Mutating an antibody against a plasmid stabilization protein

The target is a plasmid stabilization system family protein from the Brucella/Ochrobactrum group.

Target sequence: MTPFIRPAAQADLIEIGDYIAIDNPDRALSFIAEFKALIFSAIAVRPDSFPARPDLGEGLRVARHHRYLVFFTHNAERIEVLRILHGARDLQSILN

Starting antibody Fv, with its heavy chain (HC) and light chain (LC) each numbered sequentially: VH: EVQLLESGGGLVQPGGSLRLSCAASGFTFSRFEMSWVRQAPGKGLEWVSAINDHRGKTYYADSVKGRFTISRDNSKNTLYLQMNSLRAEDTAVYYCVKERGDYDPEDDESRESWGRGTTVTVSS VL: QSVLTQPPSVSEAPGQRVTIACSGSSSKSVIFDLSWYQQLPGKAPTLLIYYEDERPSGVSDRFSGSKSGTSASLAISGLQSEDEADYYCAAIDVSKSIEVFGGGTKVTVL

In silico complex, binder last:
């Protein structure tokens, strides 16, 4: 099942890449590639192996990559990546 | 080796001001979020404030908002806490904290580290 | 209204296992990235556990973390006299974008 990355999560990836590229452009590219691998390989293949977080939102699951969190939903029809947020800085935005 | 050395503590009267400094070495200072955590005598730990890496966004506990200002000077590898309108309940040891790295797989530089603390006493 | 609640003290004999509970106290408080700290007498705290159950390099595997729902635990197996310390849980309070600490637990080795 191919995940759909919502526009907000696409913007999150761009922001993360831009942030890292200030100091390390090559690491920014490799770090973004790691997120894509997490989403299109690990989450796509075994979405239910990732922790559910109903306290953060109905149907919500989370996959961690370093201090970043990939928030996604999974149902019988599709997987949607909603946001990719820094664990200490951005989590409030997922509550609403 | 990561080192964090706090300074600027001392005795101050209520309503007074102090500026704490934390000299950092052994890591790329600009790449890491930094924070202050305090501990009142005989009490537990209380998070005070944090500041992002080179983007400089700041966060404060409700107990210090409007009175304390966290800042950093990346050219001097130094974290600051400007404390104004001090109260008796601000009496504590203040620790400088280097947070874990965000994306670097190299564990040694990316580890969370704490300084030894500097003591602030607010007393009449 | 502490967000994280810990027992004030626990004690156990050497070689035994002790657990320390850490509980979220409010249905509106969303707790994330729970960690555990050890503070030896007269020393600065040190990180023992992050992300609920991960150990930094150099931390003994006698320390383990776990989480179930809004409750978390630190376990110390093979209790030694060097383990006498205060232990704090900490987490992100997501609704306020701040870090919060529990009240701390004093571990006594009998």
């Amino acid at each position: 099942m191919t995940p759909f990355i919502r526009p907000a999560a696409q913007a999150d990836l761009i922001e993360i890449g831009d942030y890292i590229a200030i100091d390390n452009p090559d690491r920014a590219l490799s770090f973004i590639a790691e997120f894509k691998a997490l989403i299109f390989s690990a989450i796509a293949v075994r979405p239910d192996s990732f922790p559910a977080r109903p306290d953060l939102g109905e149907g919500l699951r989370v996959a961690r990559h370093h201090r970043y969190l990939v928030f996604f939903t999974h149902n019988a029809e599709r997987i949607e990546v909603l946001r990719i947020l820094h664990g200490a800085r951005d989590l409030q935005s997922i509550l609403n | 080796e990561v080192q964090l050395l706090e300074s600027g503590g001392g005795l101050v009267q209520p309503g007074g001001s102090l500026r704490l400094s934390c000299a950092a070495s052994g890591f790329t200072f600009s790449r890491f979020e930094m924070s202050w955590v305090r501990q009142a005598p005989g009490k537990g730990l209380e998070w005070v404030s944090a500041i992002n890496d080179h983007r400089g966004k700041t966060y404060y506990a409700d107990s210090v908002k409007g009175r304390f200002t966290i800042s950093r000077d990346n050219s001097k590898n130094t974290l600051y806490l400007q404390m104004n309108s001090l109260r008796a309940e601000d009496t504590a040891v203040y620790y400088c904290v280097k947070e874990r790295g965000d994306y670097d797989p190299e564990d040694d530089e990316s580890r969370e580290s704490w300084g030894r603390g500097t003591t602030v006493t607010v007393s009449s | 209204q502490s967000v994280l609640t810990q027992p004030p003290s626990v004690s156990e004999a050497p070689g035994q296992r002790v657990t320390i509970a850490c509980s979220g106290s409010s249905s509106k408080s969303v707790i994330f990235d729970l960690s555990w700290y050890q503070q030896l007498p007269g020393k600065a705290p040190t990180l023992l556990i992050y992300y609920e159950d991960e150990r930094p390099s150099g931390v003994s595997d006698r320390f383990s973390g776990s989480k179930s729902g809004t409750s978390a635990s630190l376990a110390i197996s093979g209790l030694q006299s060097e383990d006498e310390a205060d232990y704090y849980c900490a987490a992100i309070d997501v609704s306020k974008s701040i870090e919060v600490f529990g009240g701390g637990t004093k571990v006594t080795v009998l």

Nothing here is measured: all structures and effects on binding are a model's predictions.

Variant 1. With HC Tyr103 to His and LC Asp33 to Arg, how does binding compare with the parent, the best design so far? Result: It is predicted to be far weaker, so the starting design stays. In the parent, Tyr103 rests against target Ile20, Arg27 and Phe31, and Asp33 forms a salt bridge with target Arg64. The variant cannot be placed reliably. Facing one arginine with another plausibly causes repulsion, but either mutation could be responsible.

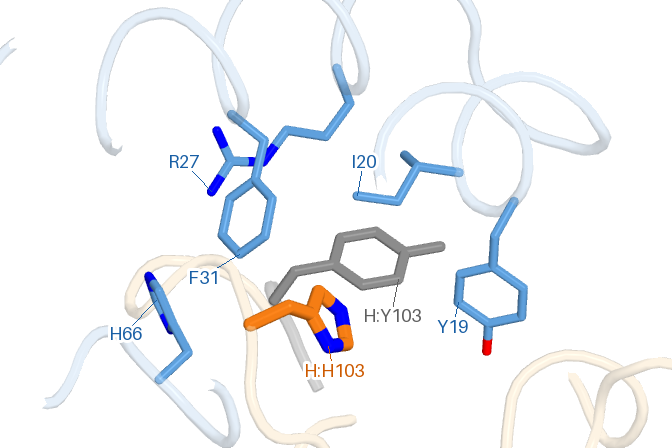
HC Tyr103 to His, overlaid on the parent's pose near target Ile20, Arg27 and Phe31, with the old side chain gray, the new one orange and target residues blue. Dashes in these pictures mark polar contacts in a single prediction; a bond that most other predictions lack is treated as absent in the text.

Variant 2. Up, down or flat: binding after HC Tyr59 to Trp and HC Asp102 to Ala? Result: Up, by prediction, and this becomes the parent. Tyr59 only grazes target Arg89, whereas the broader Trp lies against it. Asp102 has hydrogen bonds to target Tyr19 and His86 and a salt bridge to Arg67. Ala gives these up and nestles against target Arg67 and Tyr68, while HC Glu33 picks up a salt bridge to Arg67. The two mutations share the credit for now.

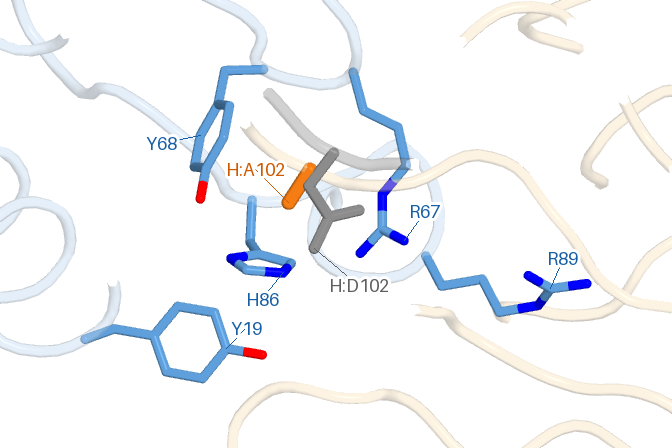
HC Asp102 to Ala, with target Tyr19, Arg67, Tyr68 and His86.

Variant 3. Do HC Trp59 to Tyr and HC Gly101 to His leave binding intact? Result: No, predicted binding falls sharply, and both are dropped. Tyr still contacts target Arg89 and adds a hydrogen bond to Asp90, while His, like Gly, only brushes target Arg67. Nearby, HC Asp53 loses a salt bridge to Arg67, and HC Arg100 comes close to that like charge. A bulky residue at 101 may distort CDR-H3, though this pair cannot establish it.

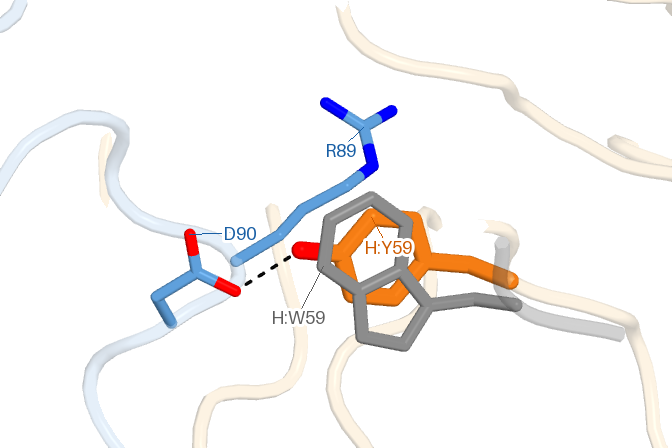
HC Trp59 to Tyr, with target Arg89 and Asp90.

Variant 4. How does the LC Glu99 to Asp variant bind compared with the parent? Result: More weakly, the model predicts, so Glu stays. Both acids form a salt bridge from CDR-L3 to target Arg89. With Asp, however, HC Ala50 loses touch with Arg89, and CDR-H2 loses hydrogen bonds to target Glu15 and Tyr19. The shorter side chain may keep its partner only by shifting the surrounding interface.

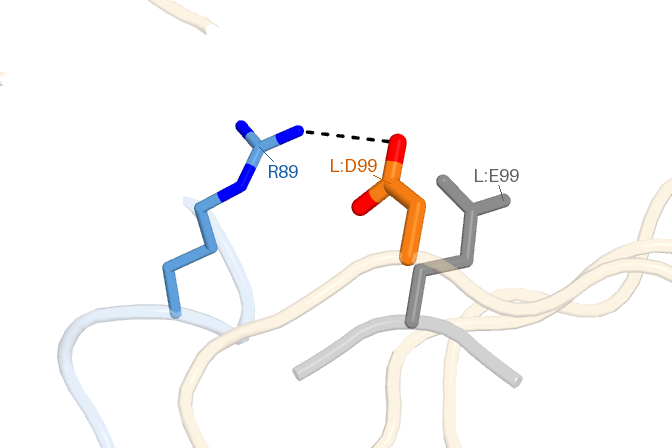
LC Glu99 to Asp, with target Arg89.

Variant 5. Is binding up, down or flat after HC Arg31 to Trp? Result: Down in the prediction, and the parent is retained. Arg31, in CDR-H1, pairs with target Asp23. Trp instead leans on target Arg27, its backbone hydrogen bonds to target His66, and the antibody adopts a different pose. The lost charge pair may be one that helps set the antibody's orientation.

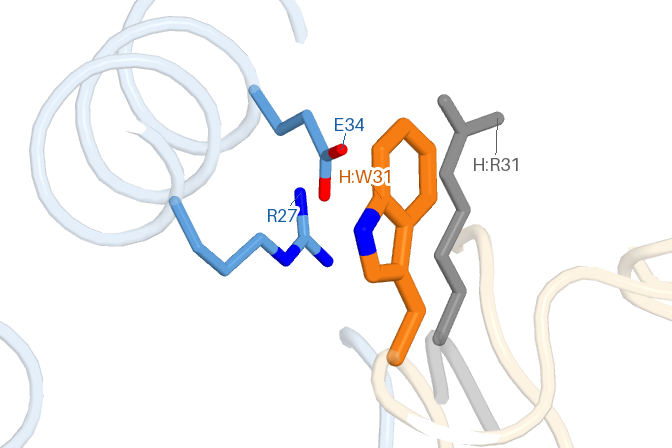
HC Arg31 to Trp, with the parent overlaid on the new pose near target Arg27 and Glu34.

Variant 6. Does HC Gly101 to Ser leave binding intact? Result: No, it is predicted to impair binding severely, and Gly stays. Gly hardly meets target Arg67, whereas Ser makes a backbone hydrogen bond to it. But HC Glu33 and Asp53 lose their salt bridges to Arg67, and HC Arg100 moves up against it. As in variant 3, a change at 101 seems to trade favorable charge pairing for repulsion.

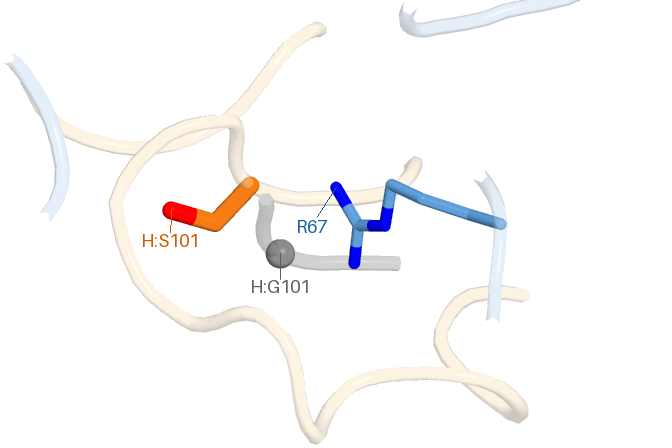
HC Gly101 to Ser, with the parent overlaid on the new pose near target Arg67.

Variant 7. How does binding with HC His54 to Phe compare with the parent? Result: It is predicted to be tighter, making this the new parent. His54, in CDR-H2, sits against target Glu15, Tyr19 and His86 and hydrogen bonds to Glu15. Phe keeps the same neighbors without that bond. A larger, nonpolar ring probably suits the two target rings well enough to outweigh the loss.

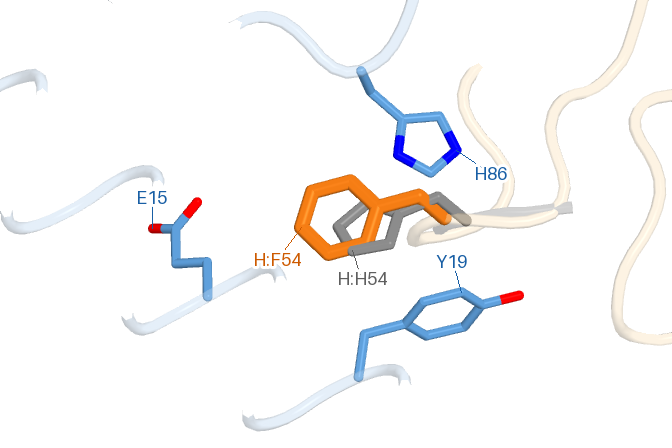
HC His54 to Phe, with target Glu15, Tyr19 and His86.

Variant 8. Up, down or flat: binding after HC Tyr103 to Ile? Result: The prediction is down, so the parent stands. Ile touches target Ile20, Arg27 and Phe31 just as Tyr does, and adds a backbone hydrogen bond to target His66. Elsewhere, HC Ala102 loses contact with target Tyr68 and HC Ser30 loses its backbone bond to target Tyr19, while HC Asp104 gains a salt bridge to Arg27. These mixed changes do not clearly explain the decline.

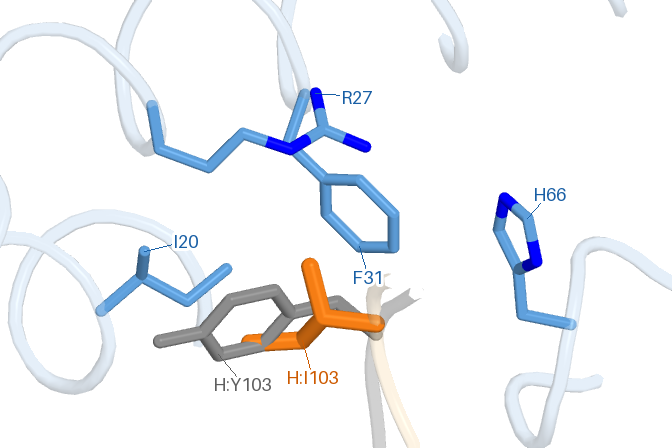
HC Tyr103 to Ile, with target Ile20, Arg27, Phe31 and His66.

Variant 9. Do LC Asp33 to Glu and LC Tyr51 to Phe leave binding intact? Result: No, modelled binding weakens, and neither is kept. Both positions face target Arg64. Glu preserves the salt bridge, and Phe still lies against the arginine but lacks the hydroxyl with which Tyr hydrogen bonds to it. HC Glu99 also loses its salt bridge to target Arg89. The missing hydroxyl, the longer acid or both could be the cause.

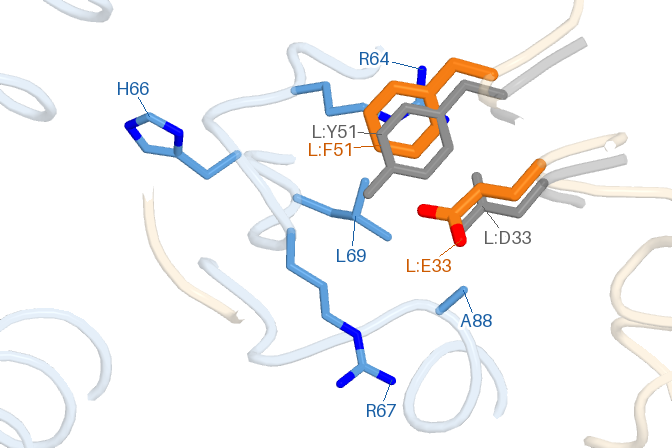
LC Asp33 to Glu and LC Tyr51 to Phe, with target Arg64, His66 and Ala88.

Variant 10. How does the HC Arg31 to Ser variant bind relative to the parent? Result: Far more weakly, by prediction, so Arg remains. Arg31 both rests on target Asp23 and pairs with its charge, while with Ser the model finds no dependable arrangement of the complex. Since a large aromatic and a small polar residue both do worse here, a long, positive side chain appears to be what matters.

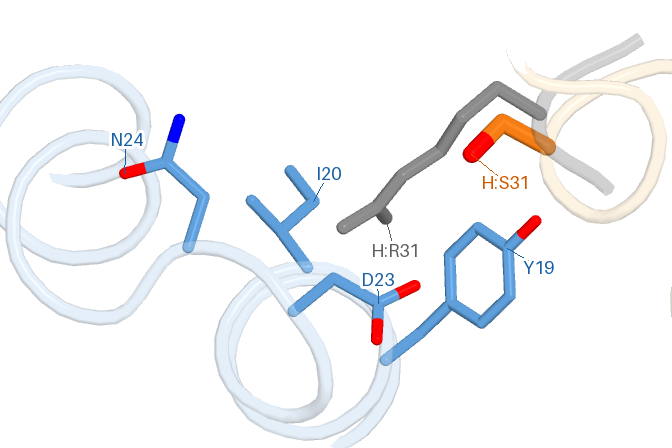
HC Arg31 to Ser, overlaid on the parent's pose near target Tyr19, Ile20, Asp23 and Asn24.

Variant 11. Is binding up, down or flat after HC Gly101 to Ala? Result: Predicted to be about flat, and the parent keeps Gly. Either residue only skims target Arg67. HC Glu33 gains contact with target Arg89, and HC Ser30 loses its backbone bond to target Tyr19. Set beside Ser and His, this suggests that the loop tolerates a methyl group but perhaps nothing larger or more polar.

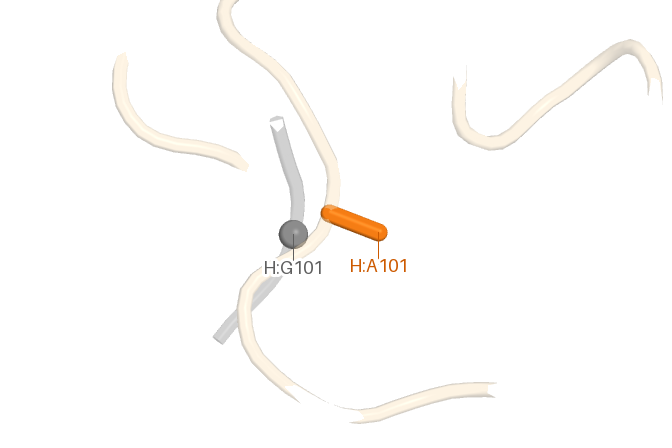
HC Gly101 to Ala, with no target residue near enough to be drawn.

Variant 12. Do HC Tyr103 to Ile and HC Pro105 to Glu leave binding intact? Result: Yes, and they improve it in the model, so both enter the parent. Ile keeps Tyr's contacts with target Ile20 and Phe31 but exchanges Arg27 for His66. Pro105 has no stable target contact, and Glu just reaches Arg27. Because Ile alone does worse in variant 8, Glu105 makes the difference in this setting. It may free the loop's backbone or offer Arg27 a loose opposite charge, but it is never tried alone.

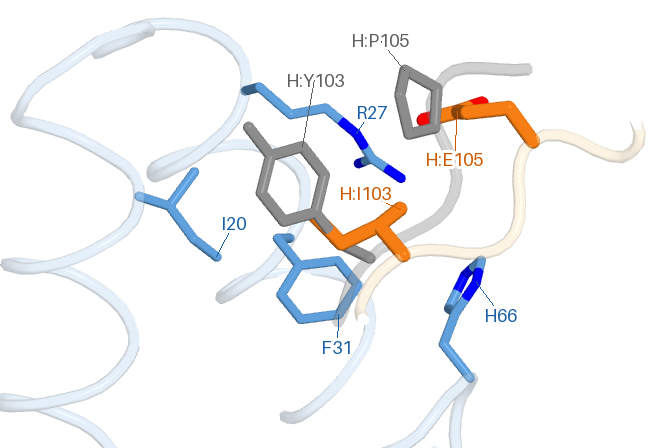
HC Tyr103 to Ile and HC Pro105 to Glu, with target Ile20, Arg27, Phe31 and His66.

Variant 13. How does binding with HC Ala102 to Asp compare with the parent? Result: It is predicted to be weaker, so Ala stays. Asp still touches target Arg67 and Tyr68 and adds a hydrogen bond to Tyr68, but loses Ala's backbone-to-backbone bond with Arg67. HC Ile103 and Asp104 also let go of target His66. This isolates one reversal from variant 2 and suggests that a small, neutral residue seats the loop better.

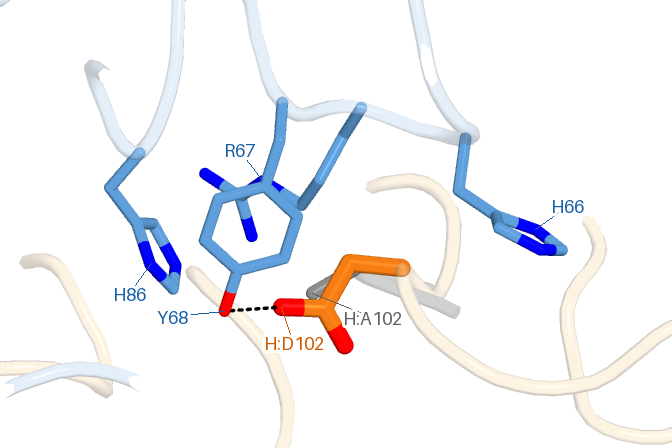
HC Ala102 to Asp, with target His66, Arg67, Tyr68 and His86.

Variant 14. Up, down or flat: binding after HC Ala102 to Asp and HC Ile103 to Tyr? Result: Down, as computed, and the parent is unchanged. Tyr touches target Ile20 and Phe31 and returns to Arg27 in place of His66. Asp contacts target Arg67 but lacks Ala's backbone bond to it and its contact with Tyr68. HC Asp104 again loses its bond to target His66. Restoring the original neighbor evidently does not make up for Asp102.

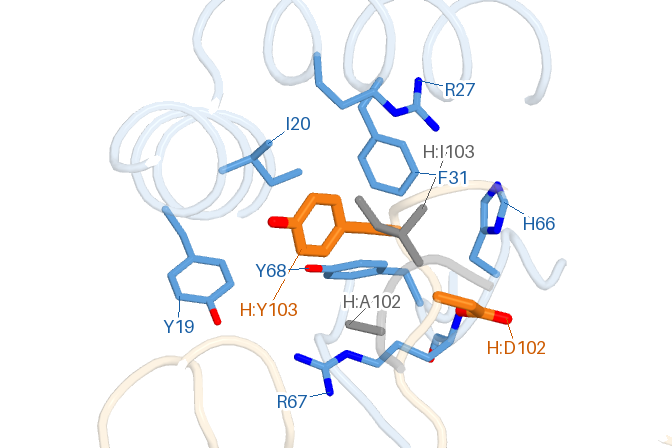
HC Ala102 to Asp and HC Ile103 to Tyr, with target Ile20, Arg27, Phe31, His66, Arg67 and Tyr68.

Variant 15. Do HC Asp53 to Val and LC Phe32 to Asp leave binding intact? Result: No, predicted binding drops steeply, and both are discarded. Asp53 hydrogen bonds to target Tyr19 and His86 and pairs with Arg67, whereas Val merely touches Tyr19. Phe32 fills a largely nonpolar patch of target Leu56, Val62, Leu69, Ala88 and Leu91, beside Arg53. Asp32 keeps Ala88 and Leu91 and forms salt bridges with target Arg53 and Arg64, while LC Asp33 loses its own to Arg64. Either the lost polar network or the vacated patch could explain the fall.

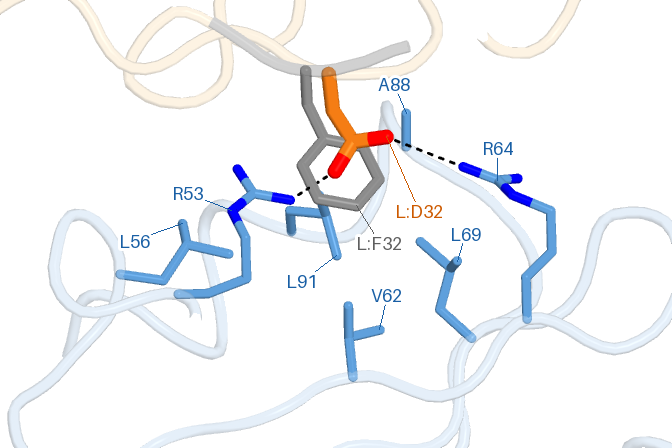
LC Phe32 to Asp, with target Arg53, Leu56, Val62, Arg64, Leu69, Ala88 and Leu91.

The best design overall is variant 12, which is predicted to bind far better than the start and has a confidently modelled interface. It carries HC His54 to Phe, Tyr59 to Trp, Asp102 to Ala, Tyr103 to Ile and Pro105 to Glu, with the LC unchanged.

Final sequence: VH: EVQLLESGGGLVQPGGSLRLSCAASGFTFSRFEMSWVRQAPGKGLEWVSAINDFRGKTWYADSVKGRFTISRDNSKNTLYLQMNSLRAEDTAVYYCVKERGAIDEEDDESRESWGRGTTVTVSS VL: QSVLTQPPSVSEAPGQRVTIACSGSSSKSVIFDLSWYQQLPGKAPTLLIYYEDERPSGVSDRFSGSKSGTSASLAISGLQSEDEADYYCAAIDVSKSIEVFGGGTKVTVL

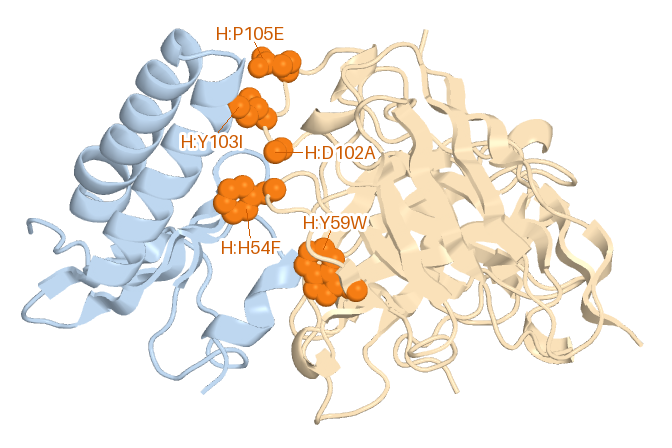
The final complex, with the target pale blue, the antibody pale orange and side chains that differ from the start as orange spheres.

For this target, the predictions favor well-placed charge partners. Target Arg89 is met by HC Glu33, HC Glu99 and LC Glu99, with HC Trp59 alongside. Target Arg67 pairs with HC Asp53, target Arg64 with LC Asp33 and Tyr51, and target Asp23 with HC Arg31.

They also favor nonpolar side chains at three sites: Phe at HC 54 against target Tyr19 and His86, Phe at LC 32 on the patch around target Leu56 and Leu91, and Ile at HC 103, when accompanied by HC Glu105, against target Ile20 and Phe31. Beside target Arg67, CDR-H3 does best with Gly or Ala at HC 101 and Ala at HC 102.

The predictions argue against replacing HC Arg31, shortening LC Glu99, or putting Ser at HC 101 or Asp at HC 102. Changes to HC Asp53 and LC Phe32, Asp33 and Tyr51 also look unpromising, although these are tested only in pairs. A new hydrogen bond or salt bridge is no reason by itself to expect tighter binding, especially when it displaces existing ones.